Fitting a nanobody to the helices of a sigma factor

How does a protein grip a helical surface where greasy and charged side chains lie side by side? Covering the first kind can be rewarding, while covering the second costs water contacts that need compensation. That is the problem posed by this site on an ECF subfamily RNA polymerase sigma-70 factor from Chitinophagaceae.

The target sequence is: MMSSNTMPACSLLLLQQVAGGDEPAFRQLFDTFADRIYGVAYAYTKSSHLSEEIVQDVFVKIWLKRASLPAVKSIADYIFIISRNRIINELRRLKTEKKYLQQLFSEETESLRSPESEYVLKETRSLVLHAIDHLPPRQREVYQLNQLQGLRLGEVAVQLGLSRNTVRNHLSRAIQSVREYLHGHADEQTLLFVMIFLALQ

The starting nanobody is: QVQLQESGGGLVQAGGSLRLSCAASGSISSIDAMGWYRQAPGKQREFVAISIPFLRLYAGSVKGRFTISRDNAKNTVYLQMNSLEPEDTAVYYCNVHAGEVEYWGQGTQVTVSA

The predicted pose of the binder on its target:
Amino acid sequence: MMSSNTMPACSLLLLQQVAGGDEPAFRQLFDTFADRIYGVAYAYTKSSHLSEEIVQDVFVKIWLKRASLPAVKSIADYIFIISRNRIINELRRLKTEKKYLQQLFSEETESLRSPESEYVLKETRSLVLHAIDHLPPRQREVYQLNQLQGLRLGEVAVQLGLSRNTVRNHLSRAIQSVREYLHGHADEQTLLFVMIFLALQ
Amino acid sequence: QVQLQESGGGLVQAGGSLRLSCAASGSISSIDAMGWYRQAPGKQREFVAISIPFLRLYAGSVKGRFTISRDNAKNTVYLQMNSLEPEDTAVYYCNVHAGEVEYWGQGTQVTVSA
């Protein structure tokens, strides 16, 4: 079912079109990911203005480096790295940063093929899998439908036979459980990575 | 192959406004981005603003005061600078990305007196 409803996975053709300067293709790439980046940015900055700025900055960087897009293994991973770096830089400006966030997110780590970037992606995937497995069954179910499959709360409620308020409560507790689990196994930087990674699925 | 002509710099009192323009000419197959950087005496060149298809980005220090705009028919980018402060004093450079090549203007001086 999910694969037959395949997102027009940012196909190699789309990436080649963007690399060649095709503006409609660039718009399609933007429309695919912009709202997801916005959502995470807003959750952490609590500012619509800053969140719009973060999205714009990410896509300016993508456009300027578009020649490299056909060579990336996963556009979602590529956008993850850029988004992570930009959100962290903004959080640093809001004086919510810690020293390790600045060091880890230096501009020197923006390379997609660097050993550091590959390590961050691998570690983030492992932690996401562990966090999801740790959720209580009903919370995991709600989290998967809403956060990973993109169903709206009302759609989740219908599918699970629950009231919308009950689904909202489960989702809130699931998000809290993921954060609490990771606080015991990861720092706040890694939690941010997990949230960005999940949003770009 | 691309030539950049900047104009609009000058001396202005704090609180005033200036509008910079930069026209690109020559063998232009496509322009990917147009933007502005600035360099104050003794400092490194810093980003000010950039325009790409449907998106615009500004440095935090100028946000809300400066506005970038583009006239694609004339291959010209503008920087409207309002509420100028002495800290905005710098040489302003036009920057154009075309065909994977980056072009720079010669710069125009902006001086904001207290």
């Amino acid at each position: 079912m999910m694969s037959s409803n395949t997102m027009p996975a940012c196909s190699l053709l789309l990436l080649q079109q963007v690399a060649g300067g095709d503006e409609p293709a660039f718009r399609q790439l933007f429309d695919t990911f912009a709202d997801r980046i916005y959502g995470v940015a807003y959750a952490y900055t609590k500012s619509s203005h800053l969140s719009e700025e973060i999205v714009q900055d990410v896509f300016v960087k993508i456009w300027l480096k578009r020649a490299s897009l056909p060579a990336v293994k996963s556009i979602a991973d590529y956008i993850f790295i850029i988004s992570r770096n930009r959100i962290i830089n903004e959080l640093r400006r809001l004086k919510t940063e810690k020293k390790y966030l600045q060091q880890l997110f230096s501009e020197e780590t923006e390379s997609l093929r660097s050993p550091e970037s590959e390590y961050v992606l691998k570690e983030t995937r492992s932690l996401v899998l562990h966090a999801i497995d740790h959720l209580p069954p009903r919370q995991r179910e709600v989290y998967q439908l809403n956060q990973l499959q993109g169903l709206r709360l009302g759609e989740v409620a219908v599918q699970l036979g629950l009231s919308r308020n009950t689904v909202r409560n489960h989702l809130s507790r699931a998000i809290q459980s993921v954060r609490e689990y990771l606080h015991g196994h990861a720092d706040e930087q890694t939690l941010l990575f997990v949230m960005i990674f999940l949003a770009l699925q | 192959q691309v030539q950049l002509q900047e104009s609009g710099g000058g001396l202005v009192q704090a609180g005033g406004s200036l509008r910079l323009s930069c026209a690109a000419s020559g063998s232009i197959s496509s322009i990917d981005a147009m933007g502005w950087y600035r360099q104050a005496p003794g400092k490194q060149r810093e980003f000010v603003a950039i325009s790409i298809p449907f998106l615009r980005l500004y440095a935090g220090s100028v946000k809300g005061r400066f506005t970038i705009s583009r006239d694609n028919a004339k291959n010209t980018v503008y920087l409207q600078m309002n509420s100028l402060e002495p800290e905005d004093t710098a040489v302003y450079y036009c920057n154009v990305h075309a065909g994977e090549v980056e072009y720079w203007g010669q710069g125009t001086q902006v001086t904001v007196s207290a």

Every structure and binding effect here is inferred by computation, and none has been observed. Residues are numbered sequentially along each chain, without an antibody numbering scheme.

The target offers nonpolar F26, F30, F59, V60, W63 and L64 among charged E23, R27, E53, D57 and R66. The binder meets it mainly through CDR2, with further contacts from CDR1, CDR3 and the framework. Each round makes replacements in the working design, the best so far, and is judged against it.

Problem. In CDR2, I50 rests on the target's V60, and L55 lies against its F26, F30 and F59. What follows from I to T at position 50 with L to G at position 55?

Solution. The pair is predicted to weaken binding and is dropped. The variant cannot be placed reliably, so its contacts are unknown. Both replacements remove hydrocarbon from a greasy patch, and either could be responsible.

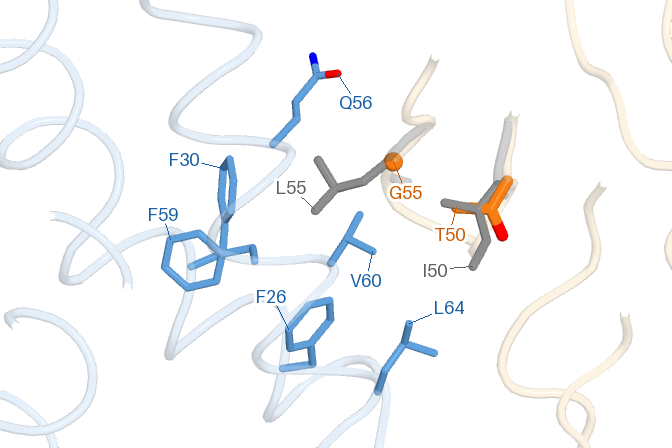
I to T at position 50 and L to G at position 55, overlaid on the earlier pose near target F26, F30, F59 and V60, with old side chains gray, new ones orange and target residues blue. Dashes in these pictures mark polar contacts in a single prediction; the text follows the consensus of the predictions, so the two can differ.

Problem. The binder's R56 in CDR2 grazes target Q56, and its E100 in CDR3 grazes target A67. What about R to K at position 56 with E to G at position 100?

Solution. The modelled interaction gets stronger, and both replacements enter the working design. K56 still only brushes the target, and G100 has no lasting partner, so the contacts do not explain the gain.

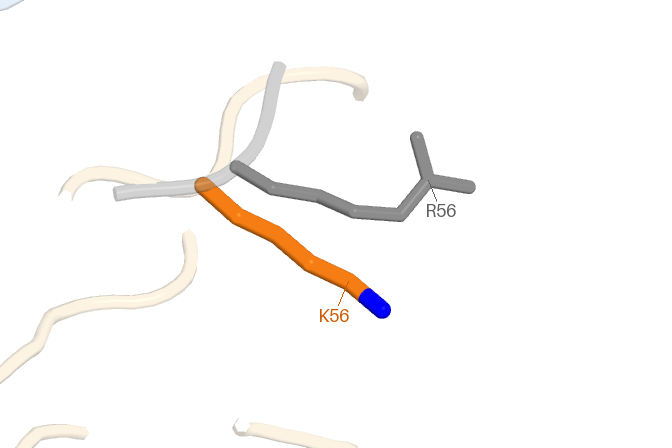
R to K at position 56, with no target residue close enough to draw.

Problem. A33 in CDR1 skims target L64, while the binder's L55 now leans on target F30. How does the design fare with A to S at position 33 and L to Y at position 55?

Solution. There is a large predicted loss, and neither is kept. No dependable pose emerges. Tyrosine may be too bulky and polar for leucine's place, although the serine could contribute.

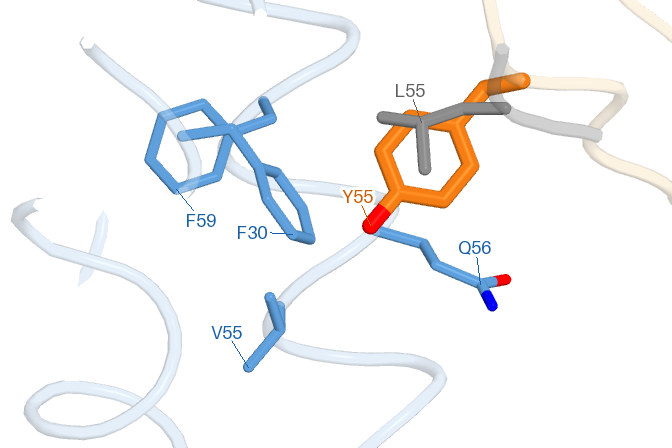
L to Y at position 55, with target F30, V55, Q56 and F59.

Problem. P53 in CDR2 sits against the target's E23 and W63. What does P to V at position 53 do by itself?

Solution. The modelled interface deteriorates sharply, and proline stays. The binding position becomes uncertain. Valine is nonpolar and similar in size, so the likely loss is proline's ring, which restricts the backbone and can lie flat against tryptophan.

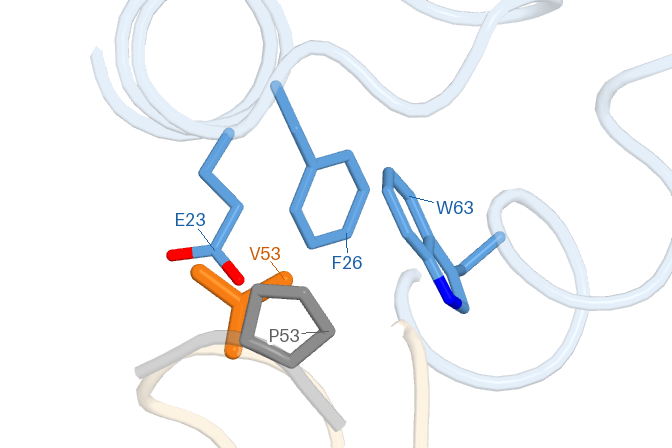
P to V at position 53, with target E23, F26 and W63.

Problem. Take the binder's A33, at the edge of target L64, and its P53, against target E23 and W63. What comes of A to N at position 33 with P to L at position 53?

Solution. This is expected to hurt badly and is set aside. No trustworthy arrangement is found. Losing the proline ring could be enough, which leaves the asparagine's effect unknown.

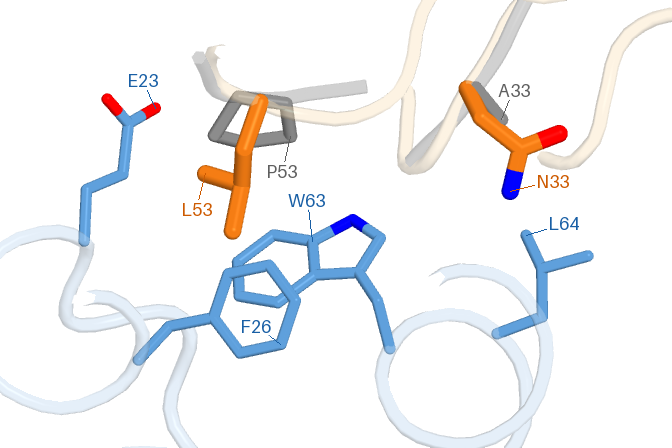
A to N at position 33 and P to L at position 53, overlaid on the earlier pose near target E23, W63 and L64.

Problem. H97 in CDR3 contacts target L64. What if H to W at position 97 accompanies P to L at position 53, the residue beside target E23 and W63?

Solution. Binding is predicted to weaken greatly, so both are discarded. The pose is again unresolved. Because proline is also gone, we cannot tell whether a larger ring suits position 97.

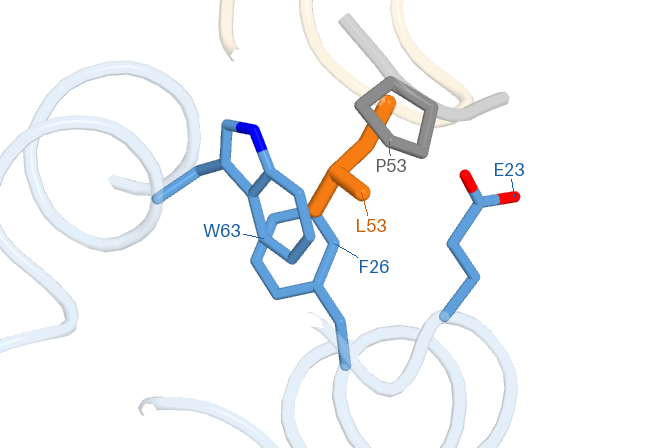
P to L at position 53, overlaid on the earlier pose near target E23, F26 and W63.

Problem. D32 in CDR1 makes a backbone hydrogen bond with target W63 and lies against target R66, forming a salt bridge. What is the effect of D to E at position 32?

Solution. The result is a predicted loss, and aspartate remains. E32 keeps all those interactions, so the contacts alone give no explanation. Perhaps the longer, more flexible side chain pays more to hold the same bridge.

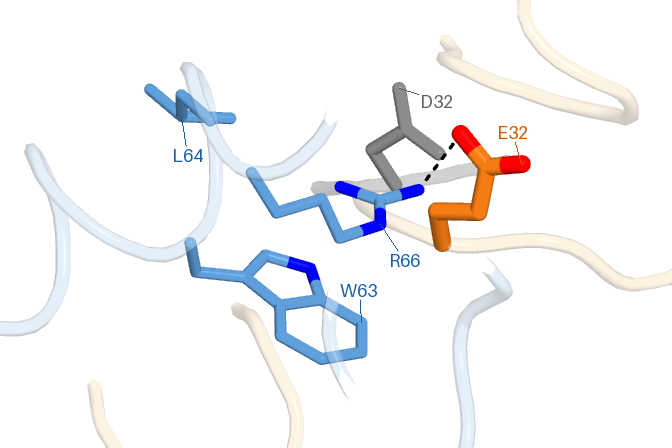
D to E at position 32, with target W63, L64 and R66.

Problem. In CDR2, A59 lightly touches target E53, and P53 meets target E23 and W63. Where do P to Y at position 53 and A to V at position 59 lead?

Solution. The modelled interaction gets much weaker, and the pair is rejected. The variant has no reliable placement. An aromatic ring cannot restrain the backbone as proline does, though this round cannot separate the two replacements.

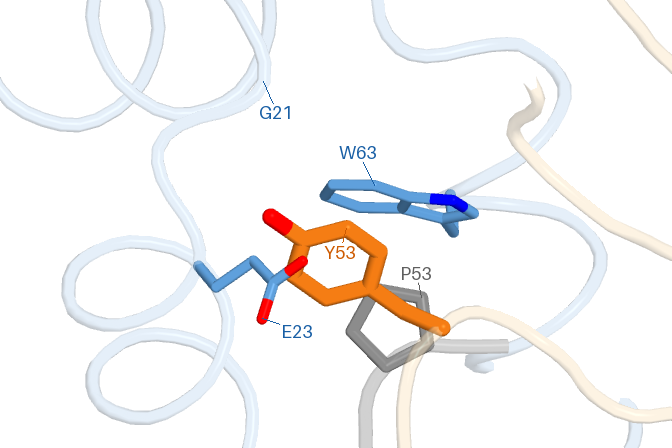
P to Y at position 53, overlaid on the earlier pose near target G21, E23 and W63.

Problem. The binder's K56 brushes target Q56, and V101 in CDR3 has no regular partner. What happens with K to R at position 56 and V to Q at position 101?

Solution. Predicted binding is essentially unchanged, and the working design stands. R56 brushes the same glutamine, and Q101 finds no partner. This hints that the earlier gain owed more to G100 than to K56, but neither is tested alone.

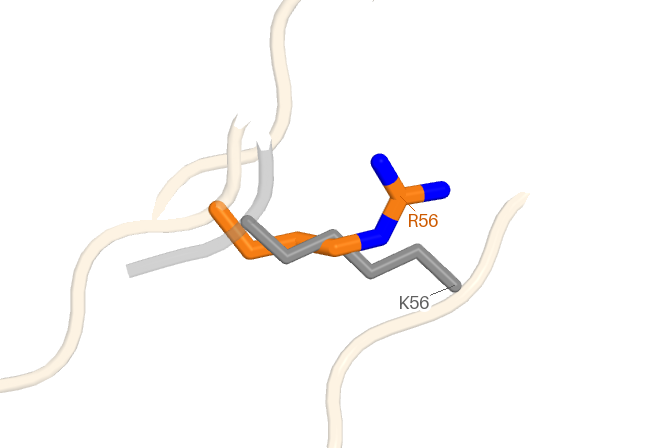
K to R at position 56, with no target residue within drawing range.

Problem. Return to the binder's P53, against target E23 and W63. What does P to Y at position 53 do without a companion?

Solution. It is expected to hurt severely and is not adopted. The pose cannot be established. Tyrosine therefore suffices for a large loss without the valine at position 59, supporting the idea that proline's shape matters.

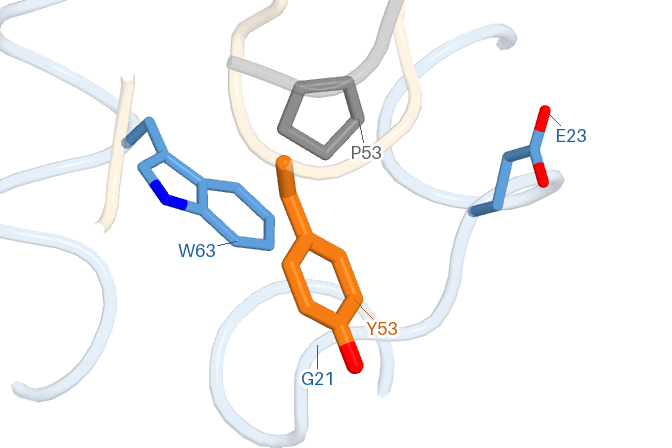
P to Y at position 53, with target G21, E23 and W63.

Problem. In CDR2, I50 covers target V60 and Y58 just reaches target E53. What do we get from I to M at position 50 and Y to M at position 58?

Solution. The modelled interface deteriorates, and both original residues stay. The new contacts cannot be read with confidence. Flexible methionine may fit V60 less snugly than branched isoleucine, or the tyrosine may support the loop.

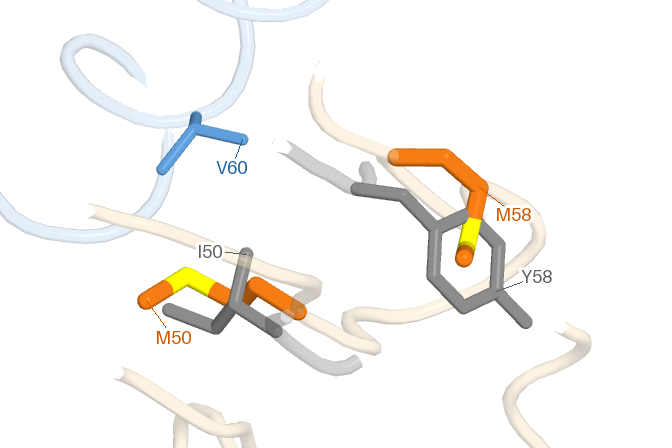
I to M at position 50 and Y to M at position 58, with target V60.

Problem. The binder's D32 engages target W63 and R66, and its L55 touches target F30. How about D to N at position 32 with L to N at position 55?

Solution. A large predicted loss rules out the pair. No clear pose remains. One asparagine removes the charge needed for the salt bridge, and the other puts an amide by a greasy ring, so both are plausible causes.

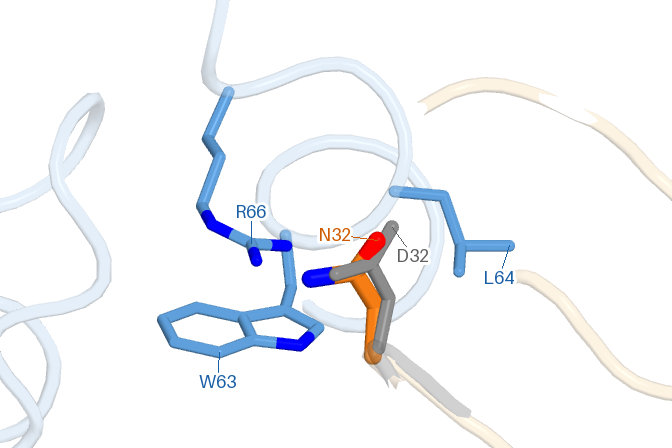
D to N at position 32, overlaid on the earlier pose near target W63, L64 and R66.

Problem. I52 in CDR2 nestles among target F26, V60 and W63, while the binder's D32 pairs with target R66. What follows from D to E at position 32 and I to S at position 52?

Solution. These are predicted to weaken binding greatly and are dropped. The complex has no convincing geometry. E32 alone brings a smaller loss, so serine probably adds damage by leaving the nonpolar cluster unfilled.

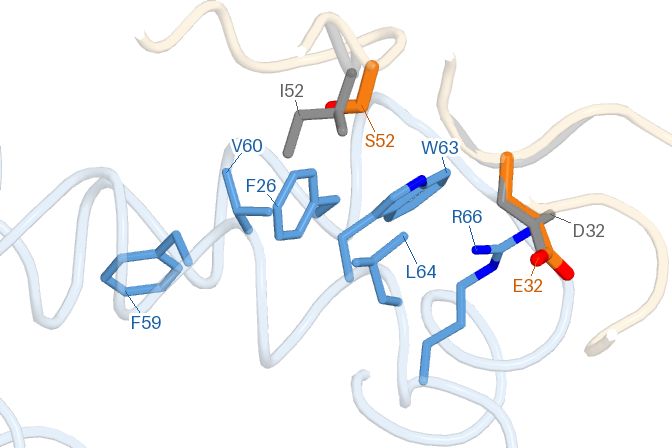
D to E at position 32 and I to S at position 52, overlaid on the earlier pose near target F26, V60, W63 and R66.

Problem. I28 in CDR1 has no persistent target contact, while F54 in CDR2 lies against target F26, R27 and F30. What about I to V at position 28 with F to L at position 54?

Solution. The modelled interaction gets weaker, and neither is retained. The placement is doubtful. Leucine lacks the flat face that suits aromatic and arginine neighbours, making it the likelier cause, though valine could disturb CDR1.

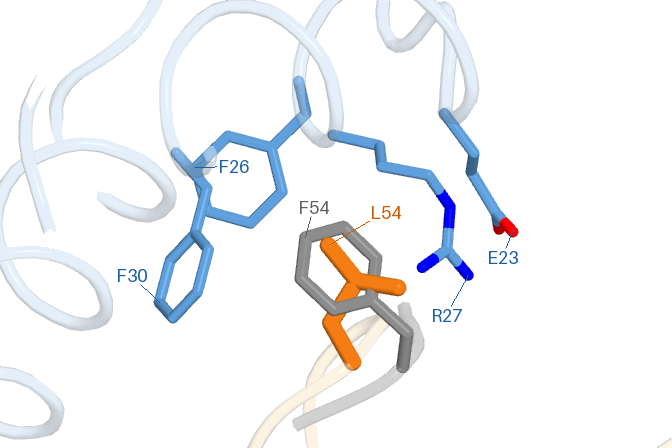
F to L at position 54, with target E23, F26, R27 and F30.

Problem. The binder's I52 contacts target F26, V60 and W63, and its Y58 skims target E53. How do I to K at position 52 and Y to G at position 58 fare?

Solution. The modelled interface deteriorates steeply, so the working design is unchanged. No pose can be trusted. Lysine would bring a charge into nonpolar surroundings, and glycine may also loosen the loop.

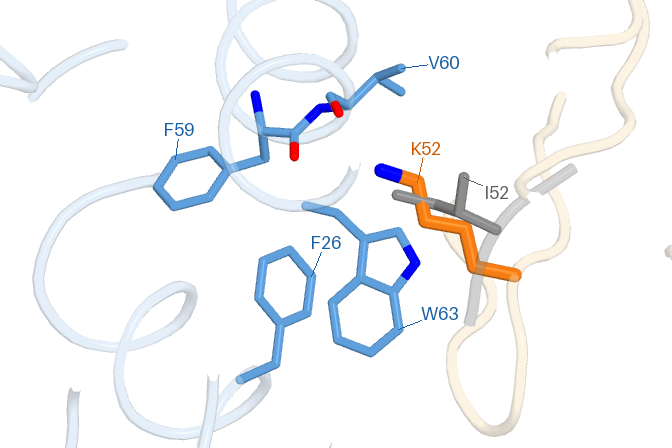
I to K at position 52, with target F26, F59, V60 and W63.

Problem. A98 and G99 in CDR3 make no sustained contact with the target. What comes of A to Y at position 98 with G to K at position 99?

Solution. The pair is expected to help and joins the working design. Neither new residue holds a target contact, so direct interactions do not account for the gain. A change in loop shape or overall charge is possible, and neither replacement can be credited alone.

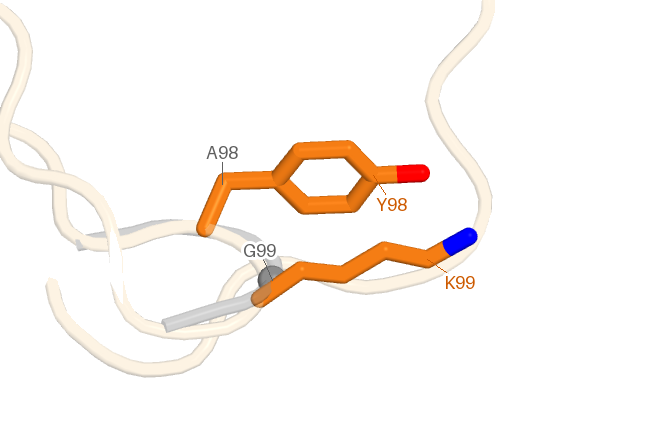
A to Y at position 98 and G to K at position 99, with no target residue close enough to draw.

Problem. The binder's I52 sits among target F26, V60 and W63, and its L55 now reaches target F26 and F30. What is the result of I to R at position 52 and L to A at position 55?

Solution. The predicted loss is large, and both are abandoned. The variant cannot be positioned with any assurance. Arginine probably suits the greasy cluster poorly, while alanine offers the phenylalanines less surface.

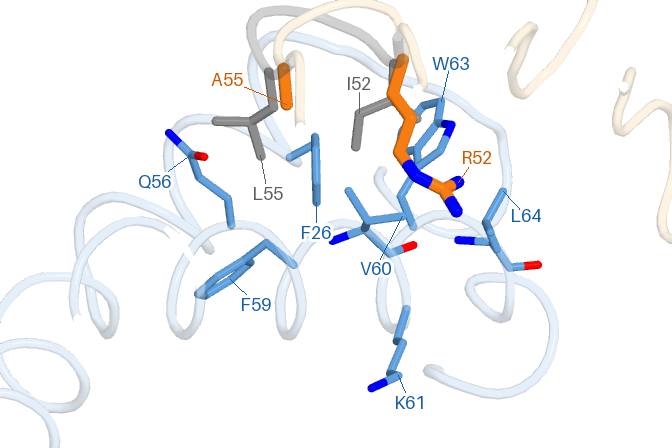
I to R at position 52 and L to A at position 55, overlaid on the earlier pose near target F26, F59, V60 and W63.

Problem. L57 in the binder's CDR2 rests against the target's E53 and D57. What does L to K at position 57 do?

Solution. It is predicted to strengthen binding and is kept. K57 stays against target D57 and forms a salt bridge with it, although the E53 contact goes and the binder's L55 loses target F26. Giving an acidic residue a positive partner in place of hydrocarbon apparently outweighs those losses.

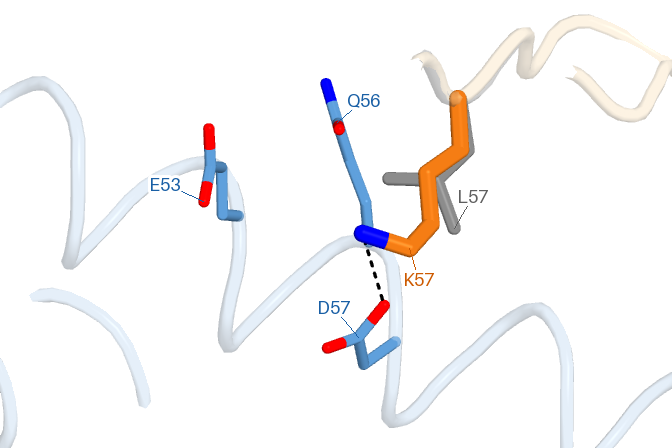
L to K at position 57, with target E53, Q56 and D57.

The best design overall carries K56, K57, Y98, K99 and G100. It shows a large predicted gain over the start, with moderate confidence in the modelled interface.

Its sequence is: QVQLQESGGGLVQAGGSLRLSCAASGSISSIDAMGWYRQAPGKQREFVAISIPFLKKYAGSVKGRFTISRDNAKNTVYLQMNSLEPEDTAVYYCNVHYKGVEYWGQGTQVTVSA

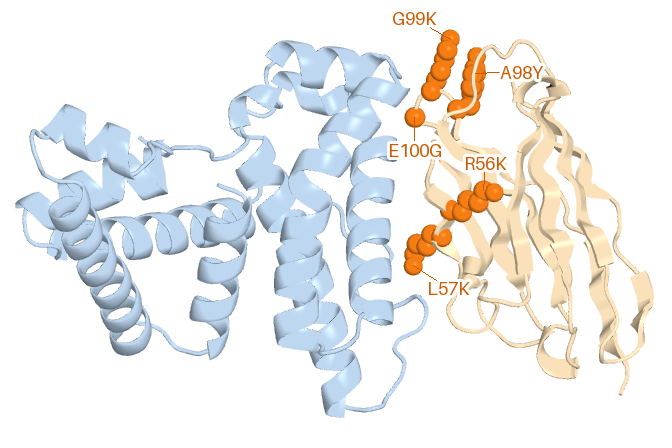
The final complex, with the target pale blue, the binder pale orange and the side chains that differ from the start as orange spheres.

What, then, does this target want? The predictions favor a nonpolar CDR2 core: binder I50 on target V60, I52 among target F26, V60 and W63, aromatic F54 against target F26, R27 and F30, and L55 on target F30. They favor proline at position 53, beside target E23 and W63, where even single replacements bring large predicted losses. Evidence for the other core positions comes from paired replacements and is less direct.

Around that core, the predictions favor matched charges, with the binder's short acidic D32 facing target R66 and its K57 facing target D57. Binder H97 on target L64 and framework K63, hydrogen bonded to target H49, complete the modelled interface, though neither is tested alone. CDR3 positions 98 to 100 leave room for predicted gains without direct contact. The things to avoid are replacing the proline, lengthening the acid at position 32, and shrinking the core side chains or making them polar or charged.